Redesigning an antibody Fv against the PB1 domain of rice NLP3

The antibody covers a largely acidic surface on the PB1 domain of NLP3 from Oryza sativa subsp. japonica: an aspartate-rich turn between strands, a glutamate-rich helix, and an edge bearing lysine and arginine. All structures and binding effects here are computed predictions, not measurements.

Target: TVTIKASFKEDIVRFRFPCSGSVTALKDEVAKRLRMDVGMFDIKYLDDDHEWVKLACNADLEECMEISGSHVIRLLVSDV

Starting Fv: VH: QVQLVQSGAEVKKPGASVKVSCKASGYTFTKQTIHWVRQAPGQGLEWMGRIRALRGTTKYAPRLQDRVTMTRDTSTSTVYMELSSLRSEDTAVYYCARRAYGSGSYFDVWGQGTTVTVSS VL: DVVMTQSPLSLPVTLGQPASISCKSSQSLVDDDGDNWLNWFQQRPGQSPRRLIYKASNRASGVPDRFSGSGSGTDFTLKISRVEAEDVGVYYCMQNLKVPLTFGQGTRLEIK

In silico complex, binder last:
């Protein structure tokens, strides 16, 4: 598992997430924790260049996981 | 044992291109990012860019982005840096250095350096 | 680009005495979690750079404990508590918070 730190405006939530999880599962958990509707937000992750990079598909999530390893994955959540 | 081994020294004329290789071993090739840093004679270090080994995605220093290209070959665990339209100020030692994914530290392993001399 | 300024650029030191090198950045190197993305490298004559310190104060594996890093924000210091002959070389700070990654000019440490 990895630790997810997701930020939406002033709100920050942290949770553990399976390393084998899907983008769909990730978006579902983010939606639950931030009390938002799935499909009404976009997610970016903070990469190793400290840039916010779109996280839209399982390939994006795989790269995100590989870059982060067992460290905290930082997500920026934005309204669509 | 993690190693980065670079290709040998090059002598080039102005206007030519040079391609330097950096072969990685001792670690999963696709779980790291390879950066290139150069050092002109008697000068400091200048970051040129990086390539993520997994998908080959690149980021280049803005001053060099129109002349530098980085590629990788996963079958040989090798990264290449090509610099085109060479000028005398490109004379330098070129280093590759890596960041392992999941690491909070950068450049724990450096290649031995490749001297590129640009002279007319 | 983040400009990194080292001082002094030349540092003659007597064996066994302490040495201190300053590095200042044009922008804060602190991320949202309070980590300082500042590194120190040592380059001996004719060799590749060697990592000494990462995240401002963490000593890299295999680096002697006479090396220490401190500082936060824009002001950082590398200290060598007792300089040894093997410490001769050029020391560079580097920031890795923002692309392009940038280095200080280097500080040449020599034995008097």
């Amino acid at each position: 598992t990895v630790t997810i730190k997701a930020s939406f405006k002033e709100d920050i939530v942290r949770f553990r997430f399976p390393c084998s999880g899907s983008v769909t599962a990730l978006k579902d958990e983010v939606a639950k924790r931030l009390r938002m509707d799935v499909g009404m937000f976009d997610i970016k992750y903070l990469d190793d260049d400290h840039e916010w990079v779109k996280l839209a598909c399982n390939a994006d999530l795989e790269e995100c996981m590989e870059i982060s390893g067992s460290h905290v994955i930082r997500l920026l959540v934005s309204d669509v | 044992q993690v190693q980065l081994v670079q290709s040998g020294a090059e002598v080039k004329k102005p206007g030519a291109s040079v391609k330097v290789s950096c072969k990685a071993s001792g670690y999963t090739f696709t779980k790291q990012t390879i950066h290139w840093v150069r050092q002109a004679p008697g000068q400091g270090l200048e970051w040129m860019g990086r390539i993520r080994a997994l998908r080959g995605t690149t980021k280049y220093a803005p001053r060099l982005q129109d002349r530098v290209t980085m590629t990788r070959d996963t079958s040989t665990s090798t990264v290449y840096m090509e610099l085109s339209s060479l000028r005398s100020e490109d004379t330098a030692v070129y280093y590759c250095a890596r960041r392992a994914y999941g690491s909070g530290s950068y450049f724990d392993v450096w290649g031995q350096g490749t001297t590129v001399t640009v002279s007319s | 680009d983040v400009v990194m300024t080292q001082s002094p650029l030349s540092l003659p030191v007597t064996l066994g005495q302490p040495a201190s090198i300053s590095c200042k950045s044009s922008q804060s190197l602190v991320d949202d979690d309070g980590d300082n993305w500042l590194n120190w490298f040592q380059q001996r004559p004719g060799q590749s750079p060697r990592r000494l310190i990462y995240k401002a104060s963490n000593r890299a594996s295999g680096v002697p404990d006479r090396f220490s890093g401190s500082g936060s924000g824009t002001d950082f210091t590398l200290k060598i508590s007792r300089v040894e002959a093997e410490d001769v070389g050029v020391y560079y700070c580097m920031q890795n918070l923002k692309v392009p990654l940038t280095f200080g000019q280097g500080t040449r440490l020599e034995i008097k």

Numbering is sequential along each chain. Initially, heavy-chain Arg50, Arg52 and Arg99 form salt bridges with the target's Asp47–Asp49 turn, while heavy-chain Leu54, Arg55 and Tyr101 lie against the helix. Light-chain Trp37, Asn96 and Leu97 meet target His50. Each mutant is compared with the reference, the best design so far, beginning with this Fv.

1. Heavy-chain Ser103→Val and Ser105→Thr with light-chain Asp33→Glu are predicted to leave binding about the same. Val103 gains contact with target Ser70, Thr105 makes no lasting contact, and Glu33 keeps the salt bridge to target Lys5 while trading Arg74 for Arg14. Heavy-chain Gly102 loses its backbone hydrogen bond to target Ile67, so gains and losses may cancel. The reference stays.

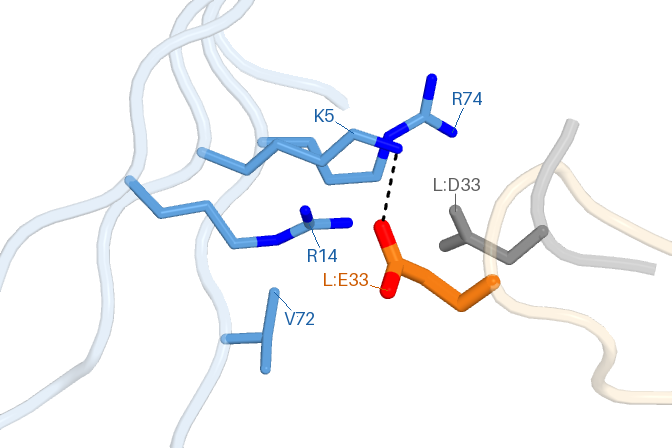
Light-chain Asp33→Glu, with the old side chain gray, the new one orange, and target Lys5, Arg14, Val72 and Arg74 blue. Each close-up shows one of several predicted models, with close polar atoms joined by dashes; only those that persist from model to model count as bonds in the text.

2. Heavy-chain Gly104→Asn plus light-chain Leu97→Ser is expected to hurt. In the reference, Leu97 rests against target His50 and Gly104 has no stable partner. Serine would offer the histidine ring less surface, but the mutant cannot be placed reliably, so that explanation is tentative.

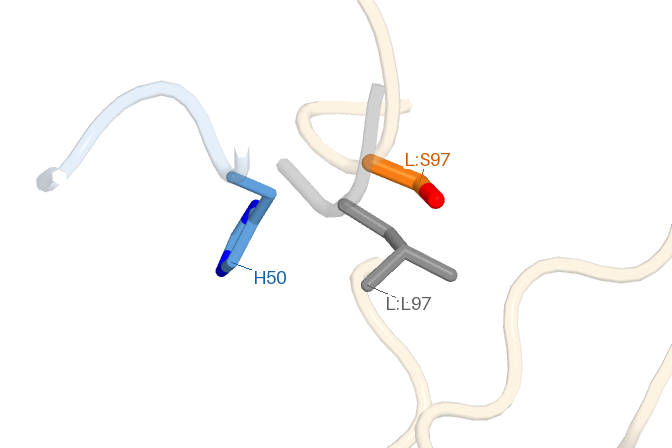
Light-chain Leu97→Ser beside target His50.

3. Light-chain Asp33→Glu, Trp37→Thr and Leu97→Gln are expected to make little difference. Glu33 hydrogen-bonds to target His71 in place of the bridges to Lys5 and Arg74. Packing around target His50 largely disappears, although Gln97 keeps the backbone hydrogen bond. New contacts between light-chain Asp32 and target Arg74 may compensate. Nothing is carried forward.

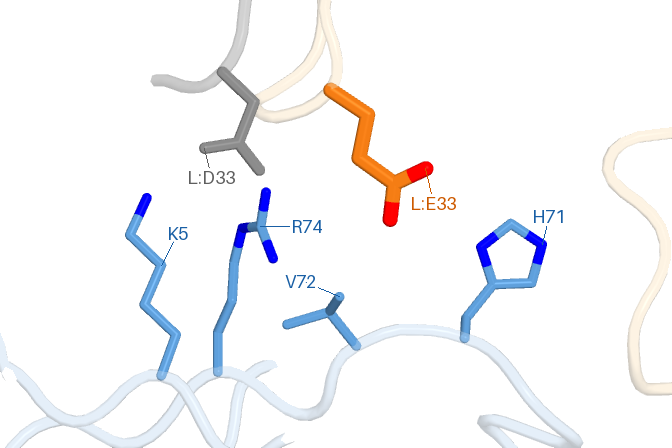
Light-chain Asp33→Glu with target Lys5, His71, Val72 and Arg74.

4. Combining heavy-chain Lys59→Tyr with light-chain Asp33→Tyr and Leu97→Ser is predicted to impair binding. The tyrosines remove charges that pair Lys59 with target Glu51 and Asp33 with target Lys5 and Arg74. No dependable structure emerges to assign blame, though Ser97 is shared with mutant 2, which also fares poorly.

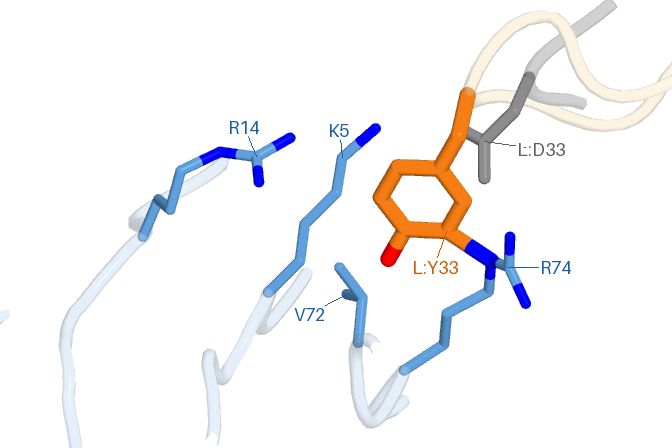
Light-chain Asp33→Tyr near target Lys5, Arg14 and Arg74.

5. Heavy-chain Arg52→His and Arg99→Gln, together with light-chain Asp33→Lys, are expected to hurt. In the reference, Arg52 bridges target Asp47, Asp48, Asp49 and Glu63, a cluster that a shorter, mostly neutral histidine is unlikely to span. The other mutations also remove salt-bridging side chains, but how this mutant sits on the target is uncertain.

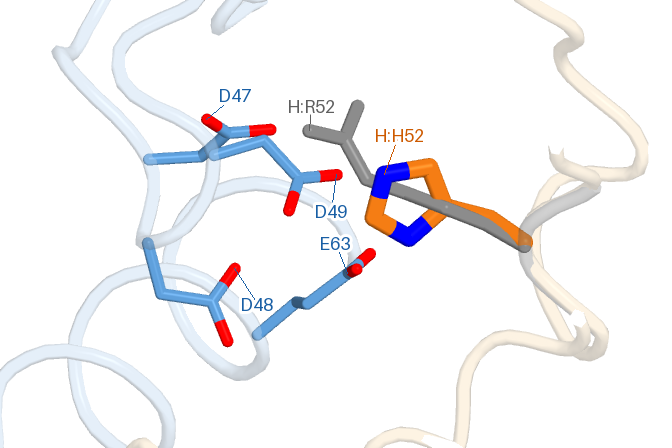
Heavy-chain Arg52→His, with the old binder overlaid on the new pose, near target Asp47, Asp48, Asp49 and Glu63.

6. With heavy-chain Ser103→Thr and light-chain Leu29→Val and Asp33→Lys, predicted binding is essentially unchanged. The first two positions lack lasting contacts before and after, while Lys33 gives up the bridges to target Lys5 and Arg74. Those appear dispensable, or are offset by a new bridge from heavy-chain Arg50 to target Asp47. The starting Fv remains the reference.

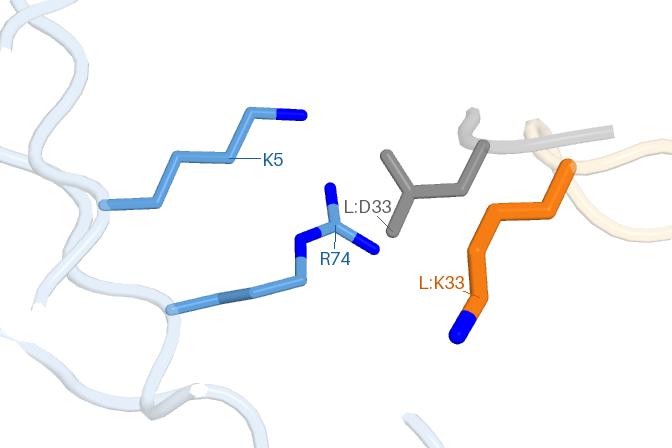
Light-chain Asp33→Lys with target Lys5 and Arg74.

7. Heavy-chain Arg99→Gln with light-chain Asp33→Lys is predicted to improve binding, and this becomes the reference. Gln99 replaces a salt bridge to target Asp48 with a hydrogen bond, perhaps easing crowding among positive charges. Lys33 has no stable partner, but light-chain Asp32 now bridges target Arg74. Mutant 5 differs only by heavy-chain His52, which singles out the loss of Arg52 as its problem.

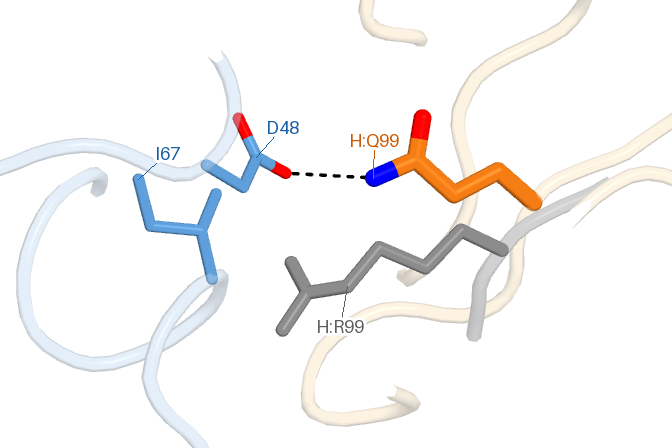
Heavy-chain Arg99→Gln beside target Asp48 and Ile67.

8. Heavy-chain Ala100→Leu and Ser103→Thr plus light-chain Leu101→Lys are expected to hurt slightly. None of the original residues holds the target. Lys101 now bridges target Asp49 and Thr103 grazes His71, but Leu100 finds no partner and heavy-chain Leu54 slips off target Glu63. That lost packing, or the cost of burying a lysine, may outweigh the bridge.

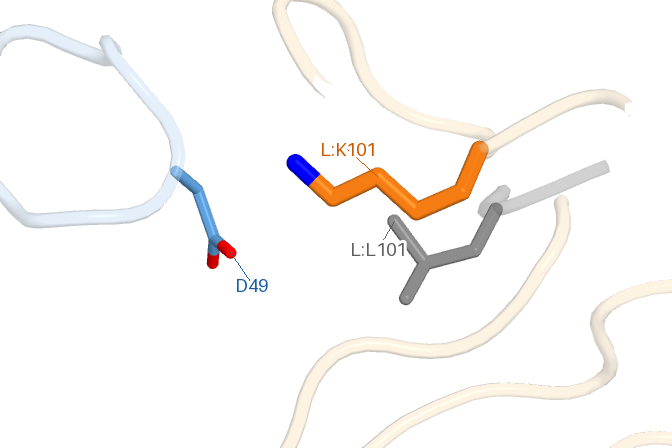
Light-chain Leu101→Lys next to target Asp49.

9. Together, heavy-chain Leu54→Phe and Gln99→Lys are predicted to impair binding. Phe54 extends the packing on target Glu63 and Glu66 to Glu62, but Lys99 only brushes target Asp48, where glutamine makes a hydrogen bond. Heavy-chain Arg52 and Thr57 also lose their polar links to Glu63. These losses plausibly exceed the packing gain.

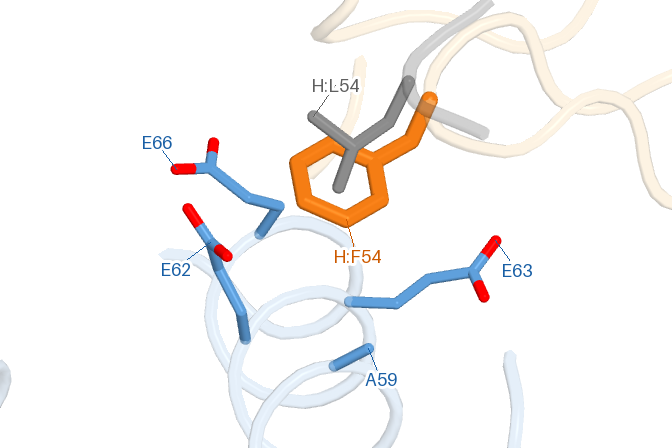
Heavy-chain Leu54→Phe with target Ala59, Glu62, Glu63 and Glu66.

10. Heavy-chain Ala53→Thr and Leu54→Phe with light-chain Val99→Leu are expected to help, and all three enter the reference. Phe54 again covers target Glu62, Glu63 and Glu66, this time without losses elsewhere. A broad ring can lie across the methylene groups of glutamates, which may explain its fit on an acidic helix. Leu99 touches target Asp49 as valine does, and Thr53 makes no stable contact.

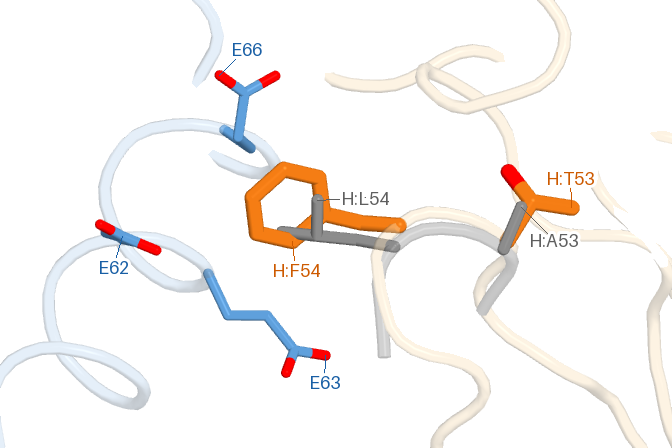
Heavy-chain Leu54→Phe and Ala53→Thr near target Glu62, Glu63 and Glu66.

11. The reversions heavy-chain Phe54→Leu and light-chain Leu99→Val are predicted to impair binding. Both smaller residues keep the same target partners, perhaps fitting less snugly. Heavy-chain Arg52 loses its bridge to target Glu63, while heavy-chain Lys59 gains one to Asp49. Since heavy-chain Thr53 remains, at least one of the larger side chains seems to matter.

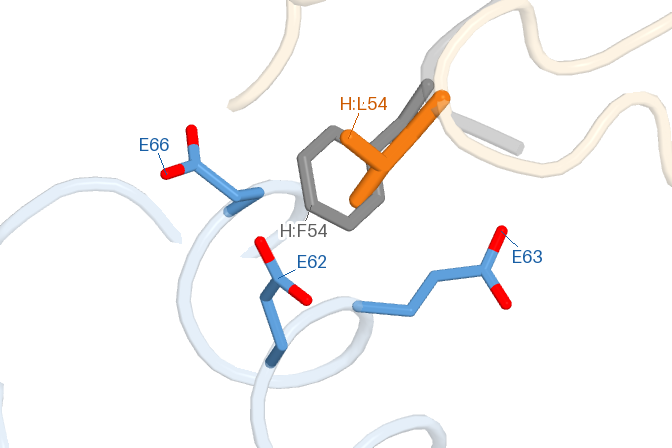
Heavy-chain Phe54→Leu against target Glu62, Glu63 and Glu66.

12. Heavy-chain Arg50→Tyr, Phe54→Val and Arg55→Lys are expected to hurt badly. In the reference, Arg50 bridges target Asp49, Arg55 bridges Asp60 and Glu63, and Phe54 covers the helix. Disturbing the hold on both turn and helix is a likely cause, although the mutant's placement is too uncertain to show it.

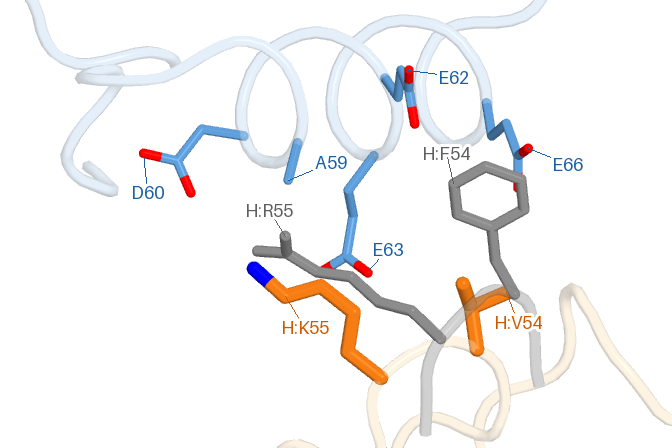
Heavy-chain Arg55→Lys and Phe54→Val with target Ala59, Asp60, Glu62, Glu63 and Glu66.

13. A mutant carrying heavy-chain Phe54→Leu and light-chain Lys33→Glu and Leu99→Val is predicted to impair binding. Glu33 restores bridges to target Lys5 and Arg74, but light-chain Asp32 loses its own to Arg74, and Leu54 reaches only target Glu63. Matching the basic edge apparently does not rescue the reversions of mutant 11.

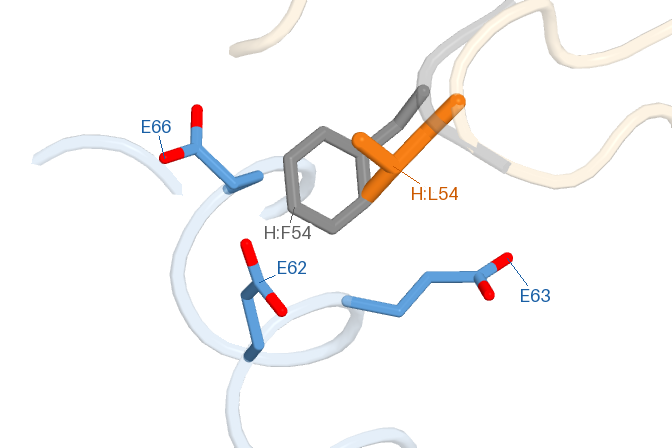
Heavy-chain Phe54→Leu beside target Glu62, Glu63 and Glu66.

14. Heavy-chain Lys31→Asn, Phe54→Gly and Gly102→Leu are predicted to impair binding severely. They remove the charge facing target Glu66, strip the ring from the helix, and add bulk where the Gly102 backbone hydrogen-bonds to target Ile67 and His71. Any of these could be costly, and there is no trustworthy model of the complex to distinguish them.

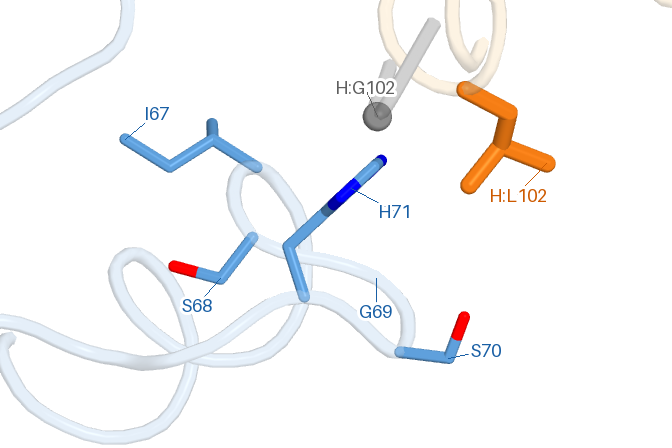
Heavy-chain Gly102→Leu alongside target Ile67 through His71.

15. Heavy-chain Gln99→Lys and Gly104→Asp with light-chain Leu101→His are expected to help, giving a new reference. Lys99 forms a salt bridge with target Asp48, and previously idle positions join in: Asp104 hydrogen-bonds to target His71, while His101 both packs against and hydrogen-bonds to Asp49. Heavy-chain Arg50 also gains a bridge to target Asp47. Lys99 hardly reaches Asp48 in mutant 9, so its value probably depends on its surroundings.

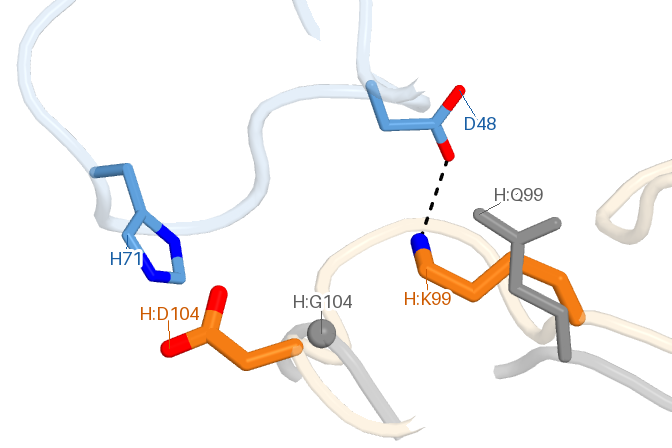
Heavy-chain Gln99→Lys and Gly104→Asp with target Asp48 and His71.

16. Heavy-chain Gly102→Ser plus light-chain Asp32→Glu and Asn96→Tyr is expected to hurt greatly. Ser102 adds hydrogen bonds to the target backbone at Glu66, Ile67 and Gly69, and Glu32 keeps the bridge to target Arg74. However, Tyr96 loses the backbone hydrogen bond to target His50, and heavy-chain Asp104 releases His71. These contacts hardly explain so large a drop; loop strain might contribute.

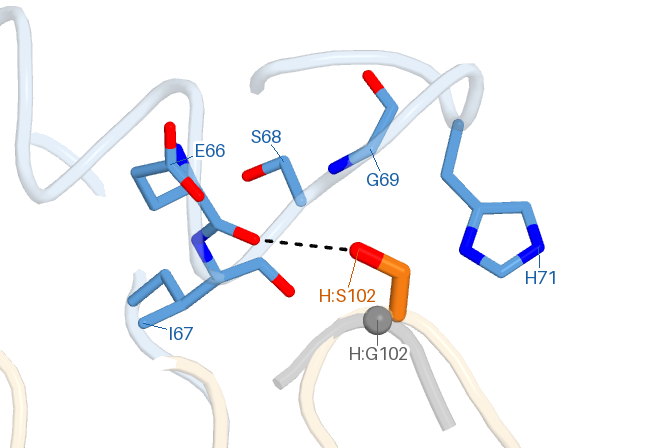
Heavy-chain Gly102→Ser near target Glu66, Ile67, Gly69 and His71.

17. Pairing heavy-chain Tyr101→Leu with light-chain Trp37→Thr is predicted to impair binding. Leu101 keeps contact with target Glu66 but not Ile67, and Thr37 loses tryptophan's packing and hydrogen bond with target His50. Mutant 3 tolerates Thr37, which casts suspicion on Leu101, although Trp37 has since acquired that hydrogen bond and may now matter more.

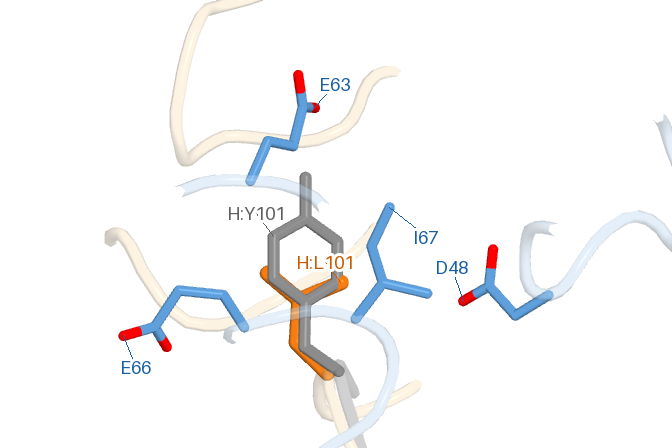
Heavy-chain Tyr101→Leu with target Asp48, Glu63, Glu66 and Ile67.

18. Heavy-chain Tyr101→Asn with light-chain Leu97→Val and Leu99→His is expected to hurt. Asn101 still touches target Glu66 and Ile67 and adds hydrogen bonds to Glu66, while Val97 stays against target His50. His99 loses leucine's packing on target Asp49 and Glu51, and heavy-chain Asp104 again lets go of His71. The new polar contacts seem a poor trade for aromatic and aliphatic surface.

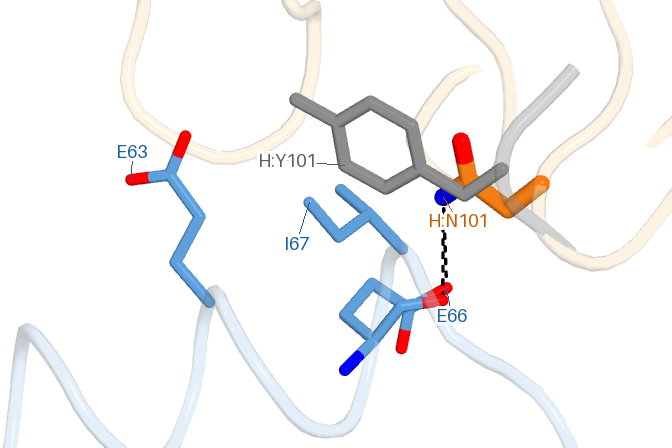
Heavy-chain Tyr101→Asn beside target Glu63, Glu66 and Ile67.

19. Light-chain Lys33→Arg, Leu99→Val and His101→Arg are predicted to impair binding. Arg33 loses lysine's contact with target Arg74, and Val99 no longer reaches target Asp49. Arg101 trades histidine's packing on Asp49 for a bond to its backbone and a bridge to Glu51, while heavy-chain Lys59 loses its own Glu51 bridge. The extra charge seems mainly to reshuffle existing pairs.

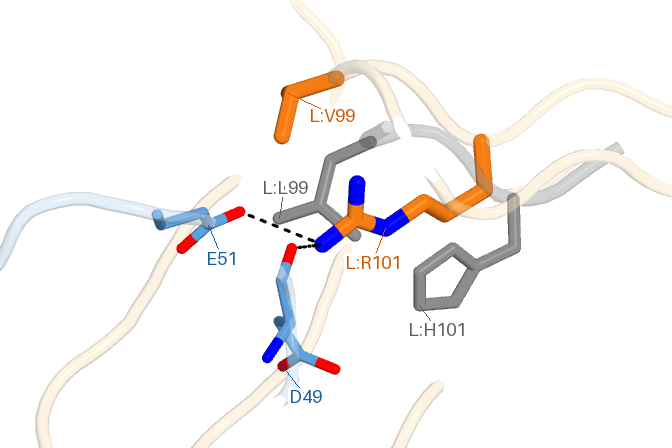
Light-chain His101→Arg and Leu99→Val with target Asp49 and Glu51.

The best design overall is mutant 15, predicted to bind far better than the starting Fv. It carries heavy-chain Ala53→Thr, Leu54→Phe, Arg99→Lys and Gly104→Asp, and light-chain Asp33→Lys, Val99→Leu and Leu101→His.

Final Fv: VH: QVQLVQSGAEVKKPGASVKVSCKASGYTFTKQTIHWVRQAPGQGLEWMGRIRTFRGTTKYAPRLQDRVTMTRDTSTSTVYMELSSLRSEDTAVYYCARKAYGSDSYFDVWGQGTTVTVSS VL: DVVMTQSPLSLPVTLGQPASISCKSSQSLVDDKGDNWLNWFQQRPGQSPRRLIYKASNRASGVPDRFSGSGSGTDFTLKISRVEAEDVGVYYCMQNLKLPHTFGQGTRLEIK

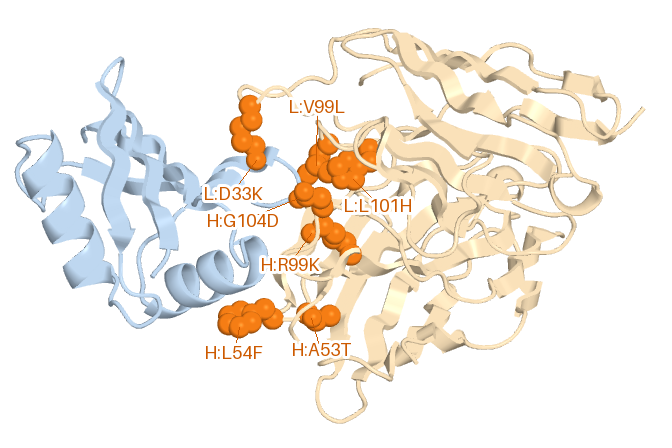
The whole final complex, with the target pale blue, the binder pale orange and side chains that differ from the start as orange spheres.

The predictions favor long, positive side chains aimed at the target's acids. Heavy-chain Arg52 at the Asp47–Asp49 turn has the clearest support, accompanied by heavy-chain Arg50 and Lys99, with glutamine also workable at 99. Heavy-chain Arg55 and Lys59 extend the pairing to the helix and target Glu51. Nearby, the favored combination includes hydrogen bonds from light-chain His101 to target Asp49 and from heavy-chain Asp104 to target His71.

They also favor substantial packing: aromatic heavy-chain Phe54 and Tyr101 on the helix, light-chain Leu99 on the turn, and light-chain Trp37, Asn96 and Leu97 around target His50. The basic edge seems less demanding, as light-chain position 33 accepts either charge and light-chain Asp32 can pair with target Arg74.

They disfavor replacing the heavy-chain arginines at 50, 52 and 55, shrinking the aromatics on the helix, enlarging heavy-chain Gly102, and putting lysine or arginine at light-chain 101. Most of this evidence comes from combined mutations, so individual assignments are inferences. Across these mutants, an added salt bridge or hydrogen bond is not by itself enough to improve predicted binding.